Designing a minibinder against a bacterial WhiB family transcriptional regulator

The starting design is a helical minibinder of 83 residues, aimed at a bacterial WhiB family transcriptional regulator.

Target: MAKLEALGLDKPTNGWESHAVCAQTDPEVFFPKKGGSTRKSKNICLSCPVQKDCLANALIHNYEHGILGGKSAGERRALNRKAKDIIAKKTDGPI

Starting design: SREIERALRKFRRFLRAIRGLSPAEARRRFAEFVGGEPFSPRVRRELRRALARYLRQVKRSPSLAGWIYIRTTHEFARGVAQN

A model of the two together, with the target as the first chain:
Amino acid sequence: MAKLEALGLDKPTNGWESHAVCAQTDPEVFFPKKGGSTRKSKNICLSCPVQKDCLANALIHNYEHGILGGKSAGERRALNRKAKDIIAKKTDGPI
Amino acid sequence: SREIERALRKFRRFLRAIRGLSPAEARRRFAEFVGGEPFSPRVRRELRRALARYLRQVKRSPSLAGWIYIRTTHEFARGVAQN
């Protein structure tokens, strides 16, 4: 996947979801109110053994809400823009 | 969009309300939920698909219910945005 490659991320490992900490927590923690704190959800993701798999999955599927893989929706949008820019520069073509 | 954000918020509330209910009761509650809201045909179609996946997946893997809730919510939002 060109997007993941541009960001230095591997494809999610098959079955990664069974190791996700969010399977054991209140899922509403990952949908903070607009303007609300993301600290609790991000701290939970930092302890998750599949944090990078979760982030890669969210980027592949273009999930645009909530906290996934320790990143807010805004942070994931920024990563998508970064990946797009990296890919565009590699093609050395029109922007 | 405003429609997607509103639908997302209401769908999450609905999913919390059906936690622990049988599939039959969840589907009855869903009919009331969509009937009481001015959702577009596109949003209603995606809600039906999302509920079907949610109920099937939770039955298959109850220990992953938290992740399935999260995934279902995101897949609904993506389906509406892409269609």
């Amino acid at each position: 996947m060109a997007k993941l490659e541009a960001l230095g991320l591997d494809k999610p490992t098959n079955g990664w979801e069974s190791h996700a900490v969010c399977a054991q927590t209140d899922p509403e923690v990952f949908f903070p109110k607009k303007g609300g704190s993301t600290r609790k959800s991000k701290n939970i993701c930092l302890s998750c053994p599949v944090q990078k798999d979760c982030l890669a999955n969210a980027l592949i599927h273009n999930y645009e809400h909530g906290i996934l893989g320790g990143k807010s929706a805004g942070e994931r949008r920024a990563l998508n823009r970064k990946a797009k820019d990296i890919i565009a520069k590699k093609t050395d073509g029109p922007i | 969009s405003r429609e997607i954000e509103r639908a997302l918020r209401k769908f999450r509330r609905f999913l919390r309300a059906i936690r622990g209910l049988s599939p039959a009761e969840a589907r009855r509650r869903f009919a009331e939920f969509v009937g009481g809201e001015p959702f577009s045909p596109r949003v209603r179609r995606e809600l039906r698909r999302a509920l079907a996946r949610y109920l099937r997946q939770v039955k298959r893997s109850p220990s992953l219910a938290g992740w399935i809730y999260i995934r279902t919510t995101h897949e609904f939002a993506r389906g509406v945005a892409q269609n």

The binder's helix 4 provides most of the interface. Its Trp67, Tyr69, Ile70 and Thr73 cover a largely nonpolar target patch that includes Trp16, Cys22, Pro27, Phe30 and Phe31, while its His74, Glu75 and Arg78 meet the target between His61 and Leu68. Binder Arg71 pairs with target Glu17, and from helix 1, Arg12 and Arg16 form salt bridges with target Glu28.

All structures and changes in binding here are computed, with nothing measured at the bench. Each step mutates the template, meaning the best design so far, and is compared with it.

Step 1. Problem: What happens with E5Y in helix 1 plus G66R and Y69W in helix 4? Solution: Predicted affinity decreases sharply, and the binder cannot be placed reliably. In the template, Glu5 grazes target His65, Gly66 lies near target Ala23, and Tyr69 hydrogen-bonds to target Glu28. Larger side chains may crowd the interface, but no single mutation can be blamed.

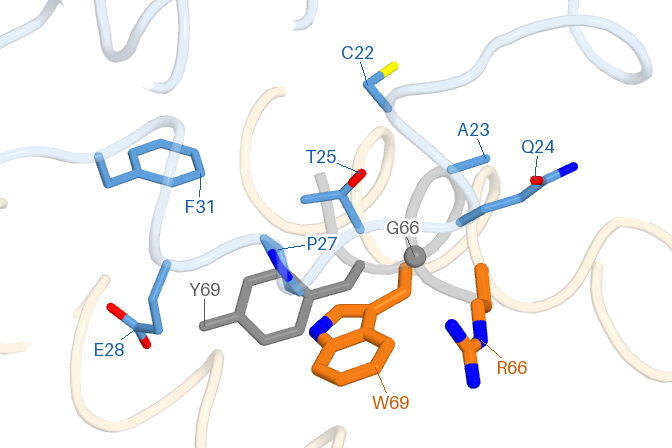
G66R and Y69W near target Ala23, Pro27, Glu28 and Phe31, with old side chains in gray, new ones in orange and target residues in blue. These views use one predicted model apiece and draw its polar contacts as dashes; the text goes by what most predictions agree on, which may be fewer bonds.

Step 2. Problem: How does the binder fare with S63E in a loop and G66L in helix 4? Solution: It is expected to be a much weaker binder, with no dependable placement. Both original residues skim target Ala23. Leucine may need more room than glycine leaves, or glutamate may suit this acidic neighborhood poorly.

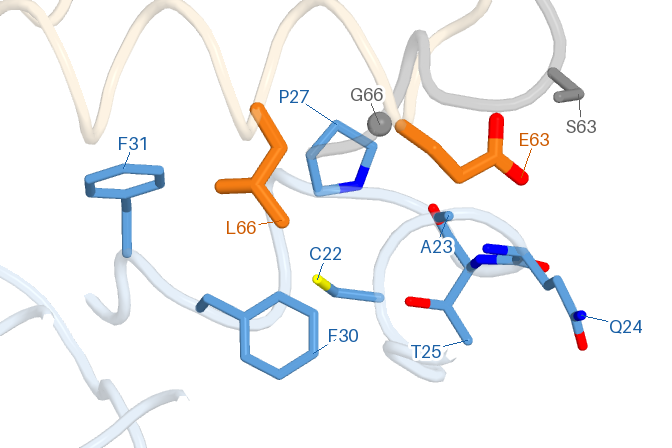
S63E and G66L laid onto the template's pose, near target Cys22, Ala23 and Pro27.

Step 3. Problem: What does R78H do in helix 4? Solution: Predicted affinity decreases. Arg78 rests against target His61 and hydrogen-bonds to its backbone, whereas histidine only brushes it, probably for lack of reach. A new hydrogen bond from binder Glu5 to target His65 does not compensate.

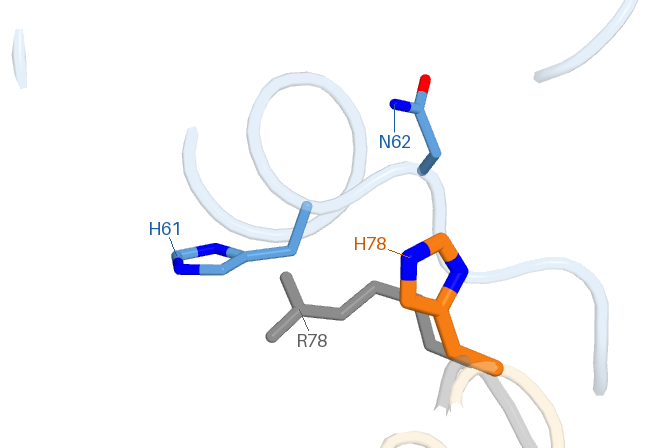
R78H beside target His61 and Asn62.

Step 4. Problem: What follows from L64K in the loop together with I70Y in helix 4? Solution: The pair is predicted to be strongly deleterious, leaving the binding mode uncertain. Leu64 is peripheral, but Ile70 nestles among target Cys22, Pro27, Phe30 and Phe31. A long, polar-tipped tyrosine plausibly fits badly there, though the lysine may contribute too.

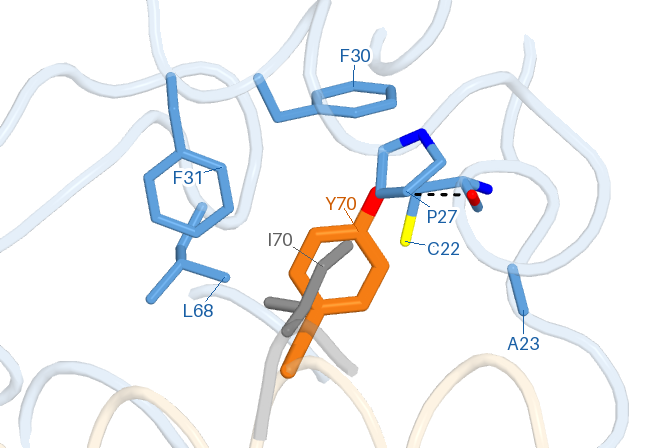
I70Y among target Cys22, Pro27, Phe30 and Phe31.

Step 5. Problem: What is the effect of I4L and R12K, both in helix 1? Solution: Predicted affinity falls steeply, and no reliable complex emerges. Ile4 just reaches target His65, while Arg12 pairs with target Glu28 and leans on Phe31. Lysine keeps the charge but lacks arginine's flat guanidinium group; even so, the old contacts do not explain so large a loss.

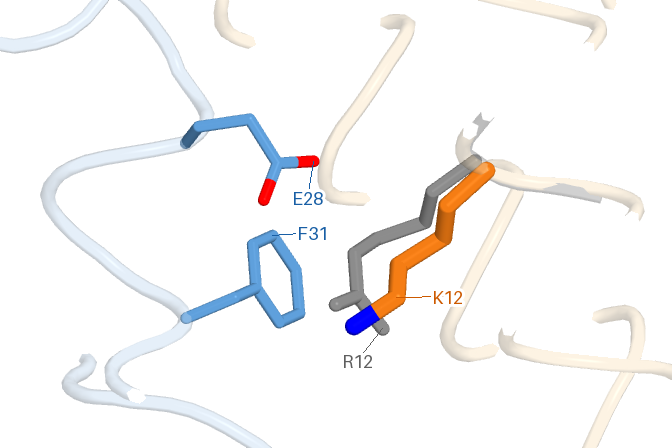
R12K beside target Glu28 and Phe31.

Step 6. Problem: And if helix 1 carries R12Q and R16Y? Solution: This variant is expected to bind far more weakly, and its position is unresolved. Neither glutamine nor tyrosine can replace the arginines' salt bridges to target Glu28, which suggests that this acidic spot needs positive charge opposite it.

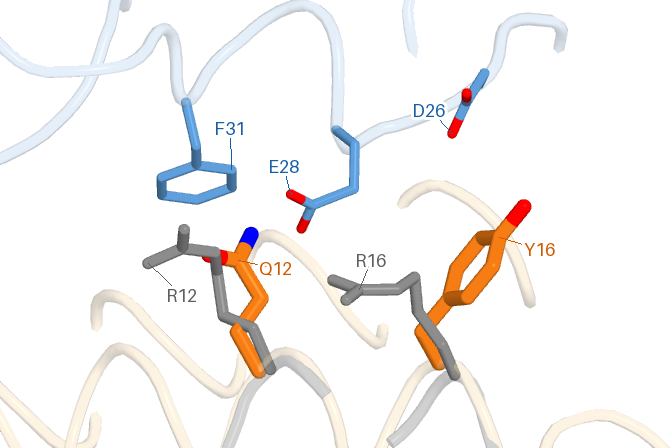
R12Q and R16Y laid onto the template's pose, near target Asp26, Glu28 and Phe31.

Step 7. Problem: What does E75W bring to helix 4? Solution: The mutation is predicted to be deleterious. Glu75 lies against target Tyr63 and hydrogen-bonds to it, while tryptophan finds no lasting contact. Binder Arg16 also trades its salt bridge with target Glu28 for one with Asp26. A hydrogen-bond acceptor seems more useful here than bulk.

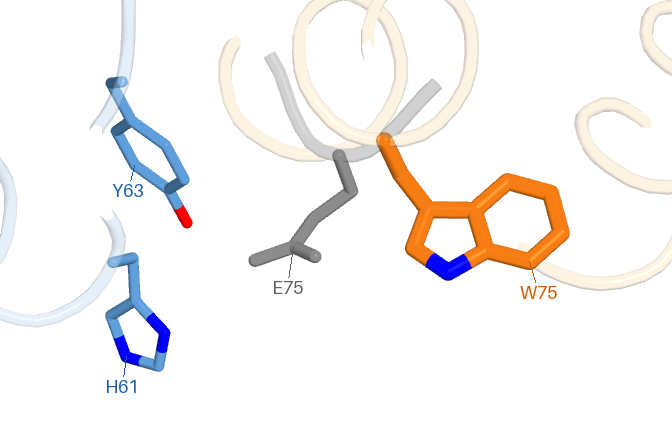
E75W near target His61 and Tyr63.

Step 8. Problem: How do R12K in helix 1 and G66S in helix 4 perform together? Solution: Predicted affinity decreases. Lys12 keeps the salt bridge to target Glu28 and the contact with Phe31, and Ser66 touches target Ala23 and Pro27 more fully than glycine does. These contacts leave the decline unexplained.

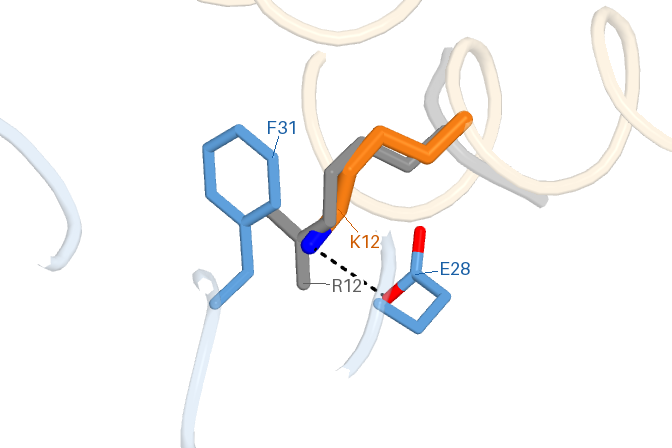
R12K with target Glu28 and Phe31.

Step 9. Problem: What comes of I4R in helix 1, L64I in the loop and Y69E in helix 4? Solution: A far weaker binder is expected, with no trustworthy docking. Ile4 and Leu64 sit at the margins, but Tyr69 covers target Pro27 and Phe31. Glutamate removes that ring and puts negative charge near target Glu28, a plausible cause that this combination cannot isolate.

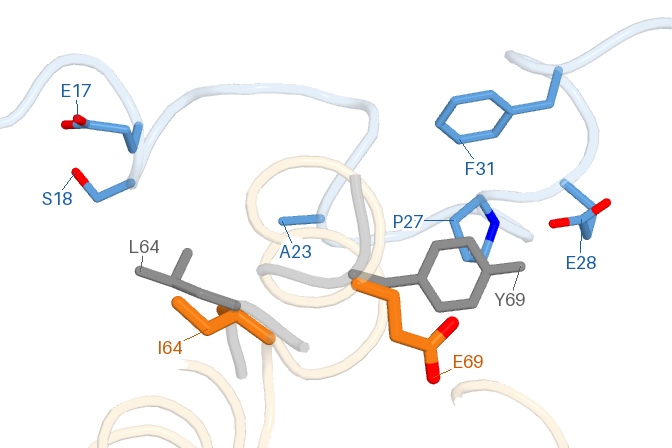
L64I and Y69E laid onto the template's pose, near target Glu17, Ser18, Pro27 and Glu28.

Step 10. Problem: What results from I4L in helix 1 with Y69F in helix 4? Solution: Predicted affinity increases, and this variant becomes the template. Leu4 meets target His65 more fully than isoleucine does. Phe69 stays against target Pro27 but gives up the Phe31 contact and the hydrogen bond to Glu28, so that bond appears dispensable. Binder Leu64 and Ala77 gain contacts with target Glu17 and His65, respectively. Neither mutation can be credited alone.

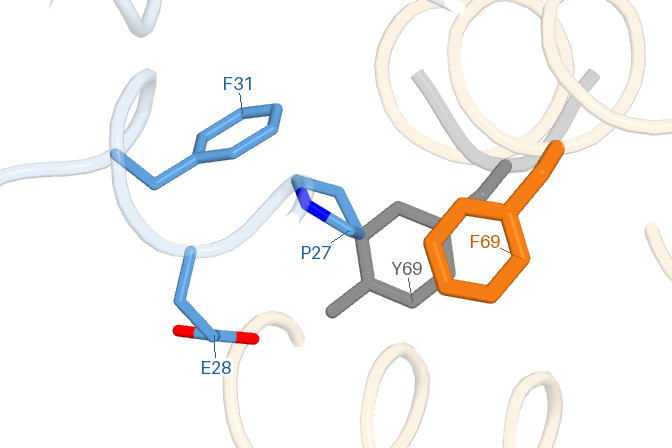
Y69F beside target Pro27, Glu28 and Phe31.

Step 11. Problem: How does the loop respond to L64Y? Solution: The mutation is predicted to be highly deleterious, and the binder loses any well-defined placement. Leu64 now rests on target Glu17 and Ser18, where a larger, rigid ring may not fit.

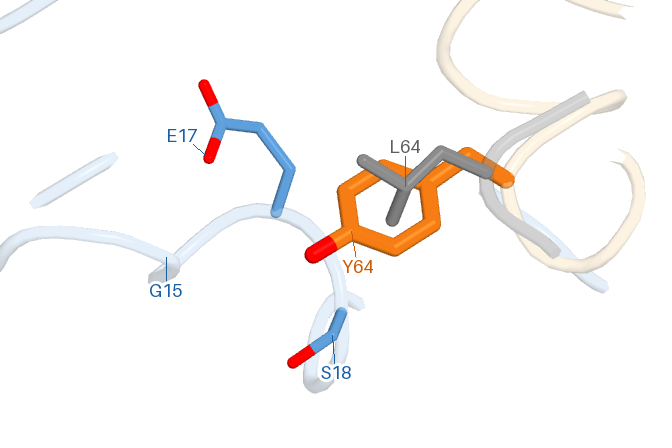
L64Y near target Gly15, Glu17 and Ser18.

Step 12. Problem: What does T73V change in helix 4? Solution: It is predicted to be beneficial and is carried forward. Both threonine and valine touch target Phe31. Valine has nearly the same shape, with a methyl in place of the hydroxyl, which probably suits the aromatic surface better. Binder Arg16 also settles against target Glu28 again.

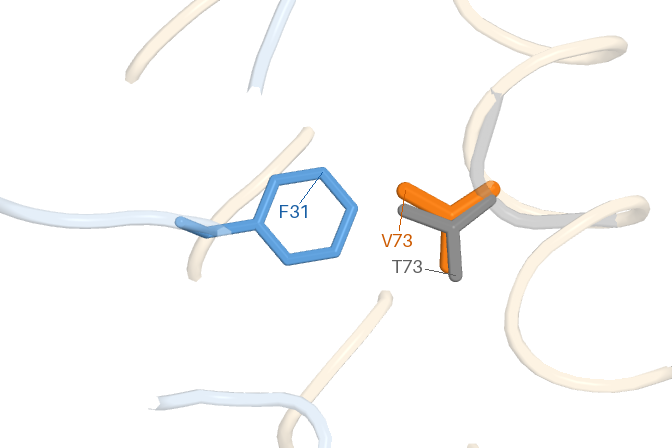
T73V against target Phe31.

Step 13. Problem: What about R12S in helix 1 with G66H and H74F in helix 4? Solution: Predicted affinity decreases greatly, and no convincing arrangement is found. Serine cannot make Arg12's salt bridge to target Glu28, and histidine adds bulk near target Ala23. Phenylalanine removes the polar atoms that His74 holds among target Phe31, Tyr63 and Leu68. Any of these could matter.

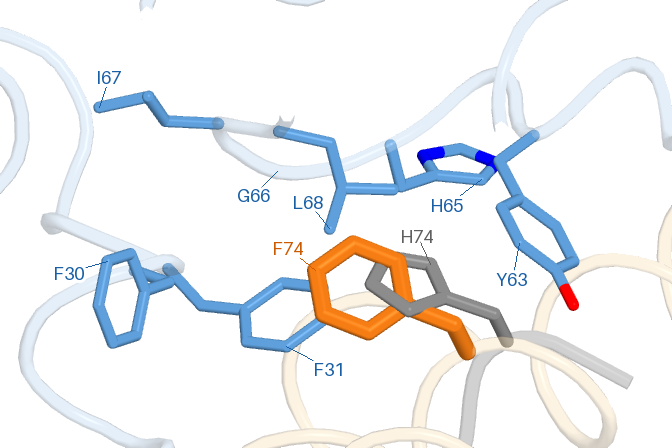
H74F near target Phe31, Tyr63, His65 and Leu68.

Step 14. Problem: What happens when R78E reverses a charge in helix 4? Solution: The result is expected to be a much weaker binder. Arg78 contacts target His61 and Tyr63, but glutamate hardly reaches His61 and cannot donate the hydrogen bond to its backbone. Binder Glu75 also loses its hold on Tyr63. Together with R78H, this points to a need for a long hydrogen-bond donor.

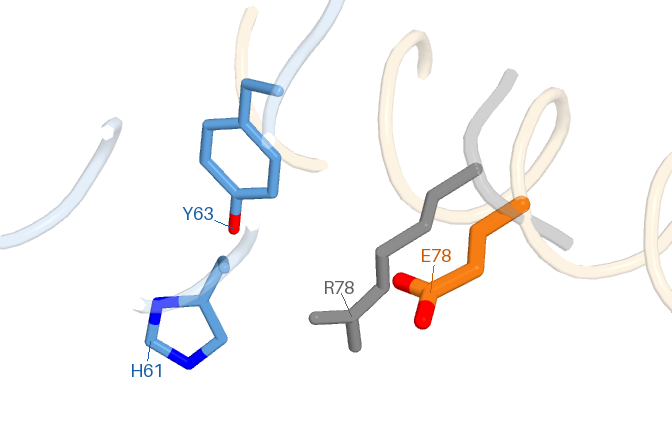
R78E beside target His61 and Tyr63.

Step 15. Problem: What is the outcome of L4I in helix 1 and R19E in the following loop? Solution: The pair is predicted to be severely deleterious, with the binding mode left in doubt. Leu4 and Arg19 only skim target His65 and Pro27, respectively, so direct contacts explain little. Glu19 might be repelled by target Asp26 and Glu28, but its effect is not separated from the return to Ile4.

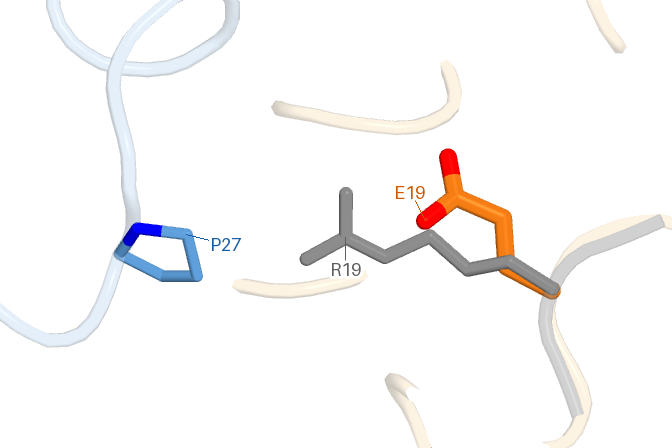
R19E laid onto the template's pose, near target Pro27.

Step 16. Problem: How does F69M fare in helix 4? Solution: Predicted affinity decreases. Phenylalanine lies against target Pro27, which methionine scarcely reaches, and binder Arg16 shifts from target Glu28 to Asp26. A compact aromatic ring likely matches proline better than a flexible chain does.

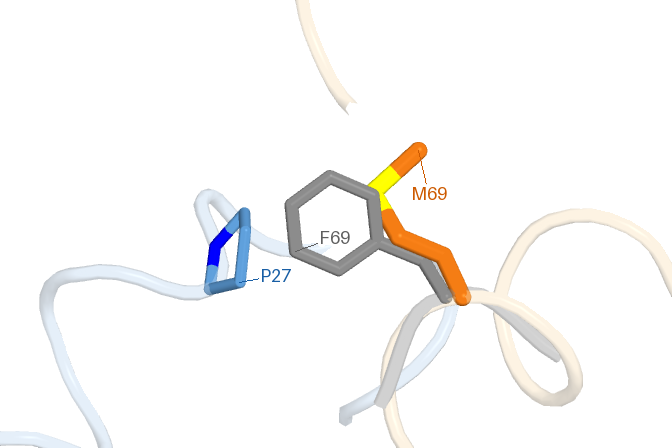
F69M beside target Pro27.

Step 17. Problem: What does G66A do in helix 4? Solution: It is predicted to be strongly deleterious. Alanine presses on target Ala23, which glycine only grazes, and binder Arg78 loses touch with target Tyr63. Close approach here may favor having no side chain, although the milder loss with serine in step 8 suggests that size is not the whole explanation.

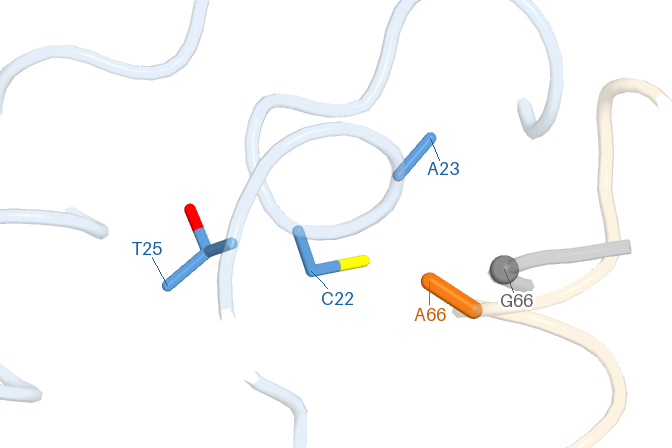
G66A near target Cys22, Ala23 and Thr25.

Step 18. Problem: What follows from R16M in helix 1? Solution: A weaker binder is expected. Methionine still touches target Glu28 but cannot form arginine's salt bridge. Some helix 4 contacts come and go, yet the missing charge is the simplest explanation.

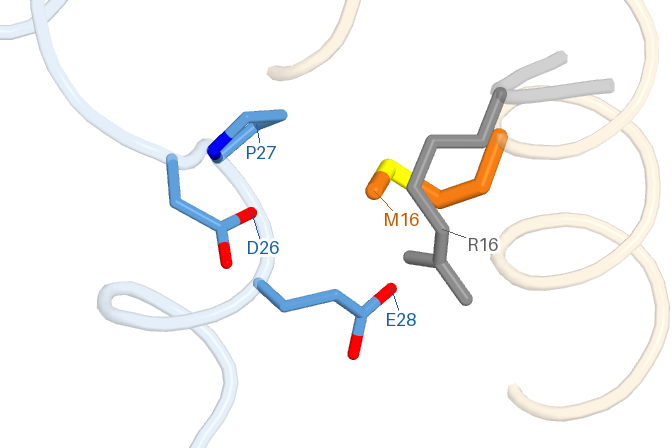
R16M near target Asp26, Pro27 and Glu28.

Step 19. Problem: What happens with P41A in helix 3 plus H74Q and A81R in helix 4? Solution: Predicted affinity increases, and all three mutations are kept. Gln74 gives up histidine's contact with target Phe31, stays against Tyr63 and Leu68, and hydrogen-bonds to the backbone of Glu64 and His65. Where Ala81 makes no lasting contact, Arg81 forms a salt bridge with target Glu64 and a hydrogen bond to the Asn62 backbone. Position 41 stays off the interface. The new polar links probably help, though no mutation is tested alone.

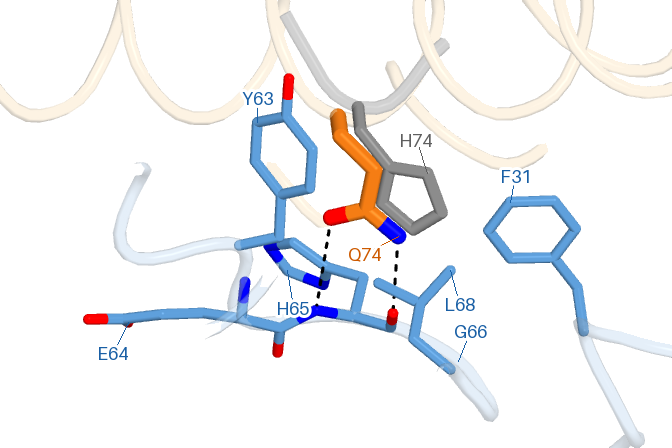
H74Q among target Tyr63, Glu64, His65 and Leu68.

The design from step 19 is the best overall, carrying I4L, P41A, Y69F, T73V, H74Q and A81R. It is expected to be a much stronger binder than the starting design, and its interface is modelled with confidence.

Final design: SRELERALRKFRRFLRAIRGLSPAEARRRFAEFVGGEPFSARVRRELRRALARYLRQVKRSPSLAGWIFIRTVQEFARGVRQN

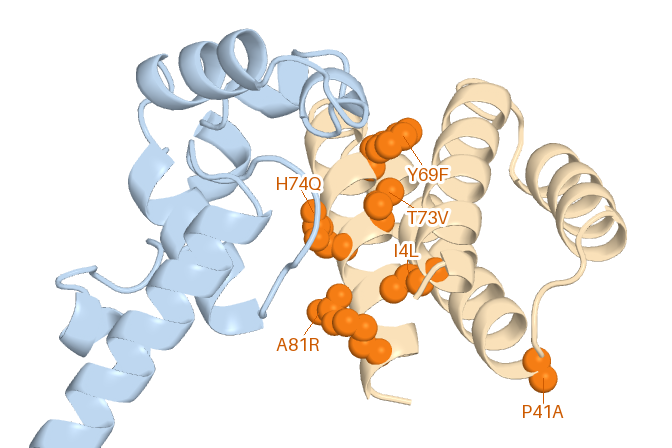
The final complex, with the target in pale blue, the binder in pale orange and side chains that differ from the start as orange spheres.

What does this target want from a binder? The predictions favor nonpolar side chains over its Pro27 and Phe31 patch: phenylalanine at binder position 69, valine at 73 and the original Ile70. Binder Trp67, never varied, extends this cover to target Trp16 and Cys22. The target's stretch from His61 to His65 suits polar partners, with Glu75 bonding to Tyr63 and Gln74, Arg78 and Arg81 reaching the backbone. Positive charge is favored opposite its acids, with binder Arg12 and Arg16 at Glu28 and Arg81 at Glu64.

The predictions argue against any of the tested replacements for binder Gly66, a bulky ring at 64 or 75, loss of the charge at 16, and a shorter or acidic residue at 78. Tyrosine at 70 and glutamate at 19 or 69 also look unfavorable, though they appear only alongside other mutations.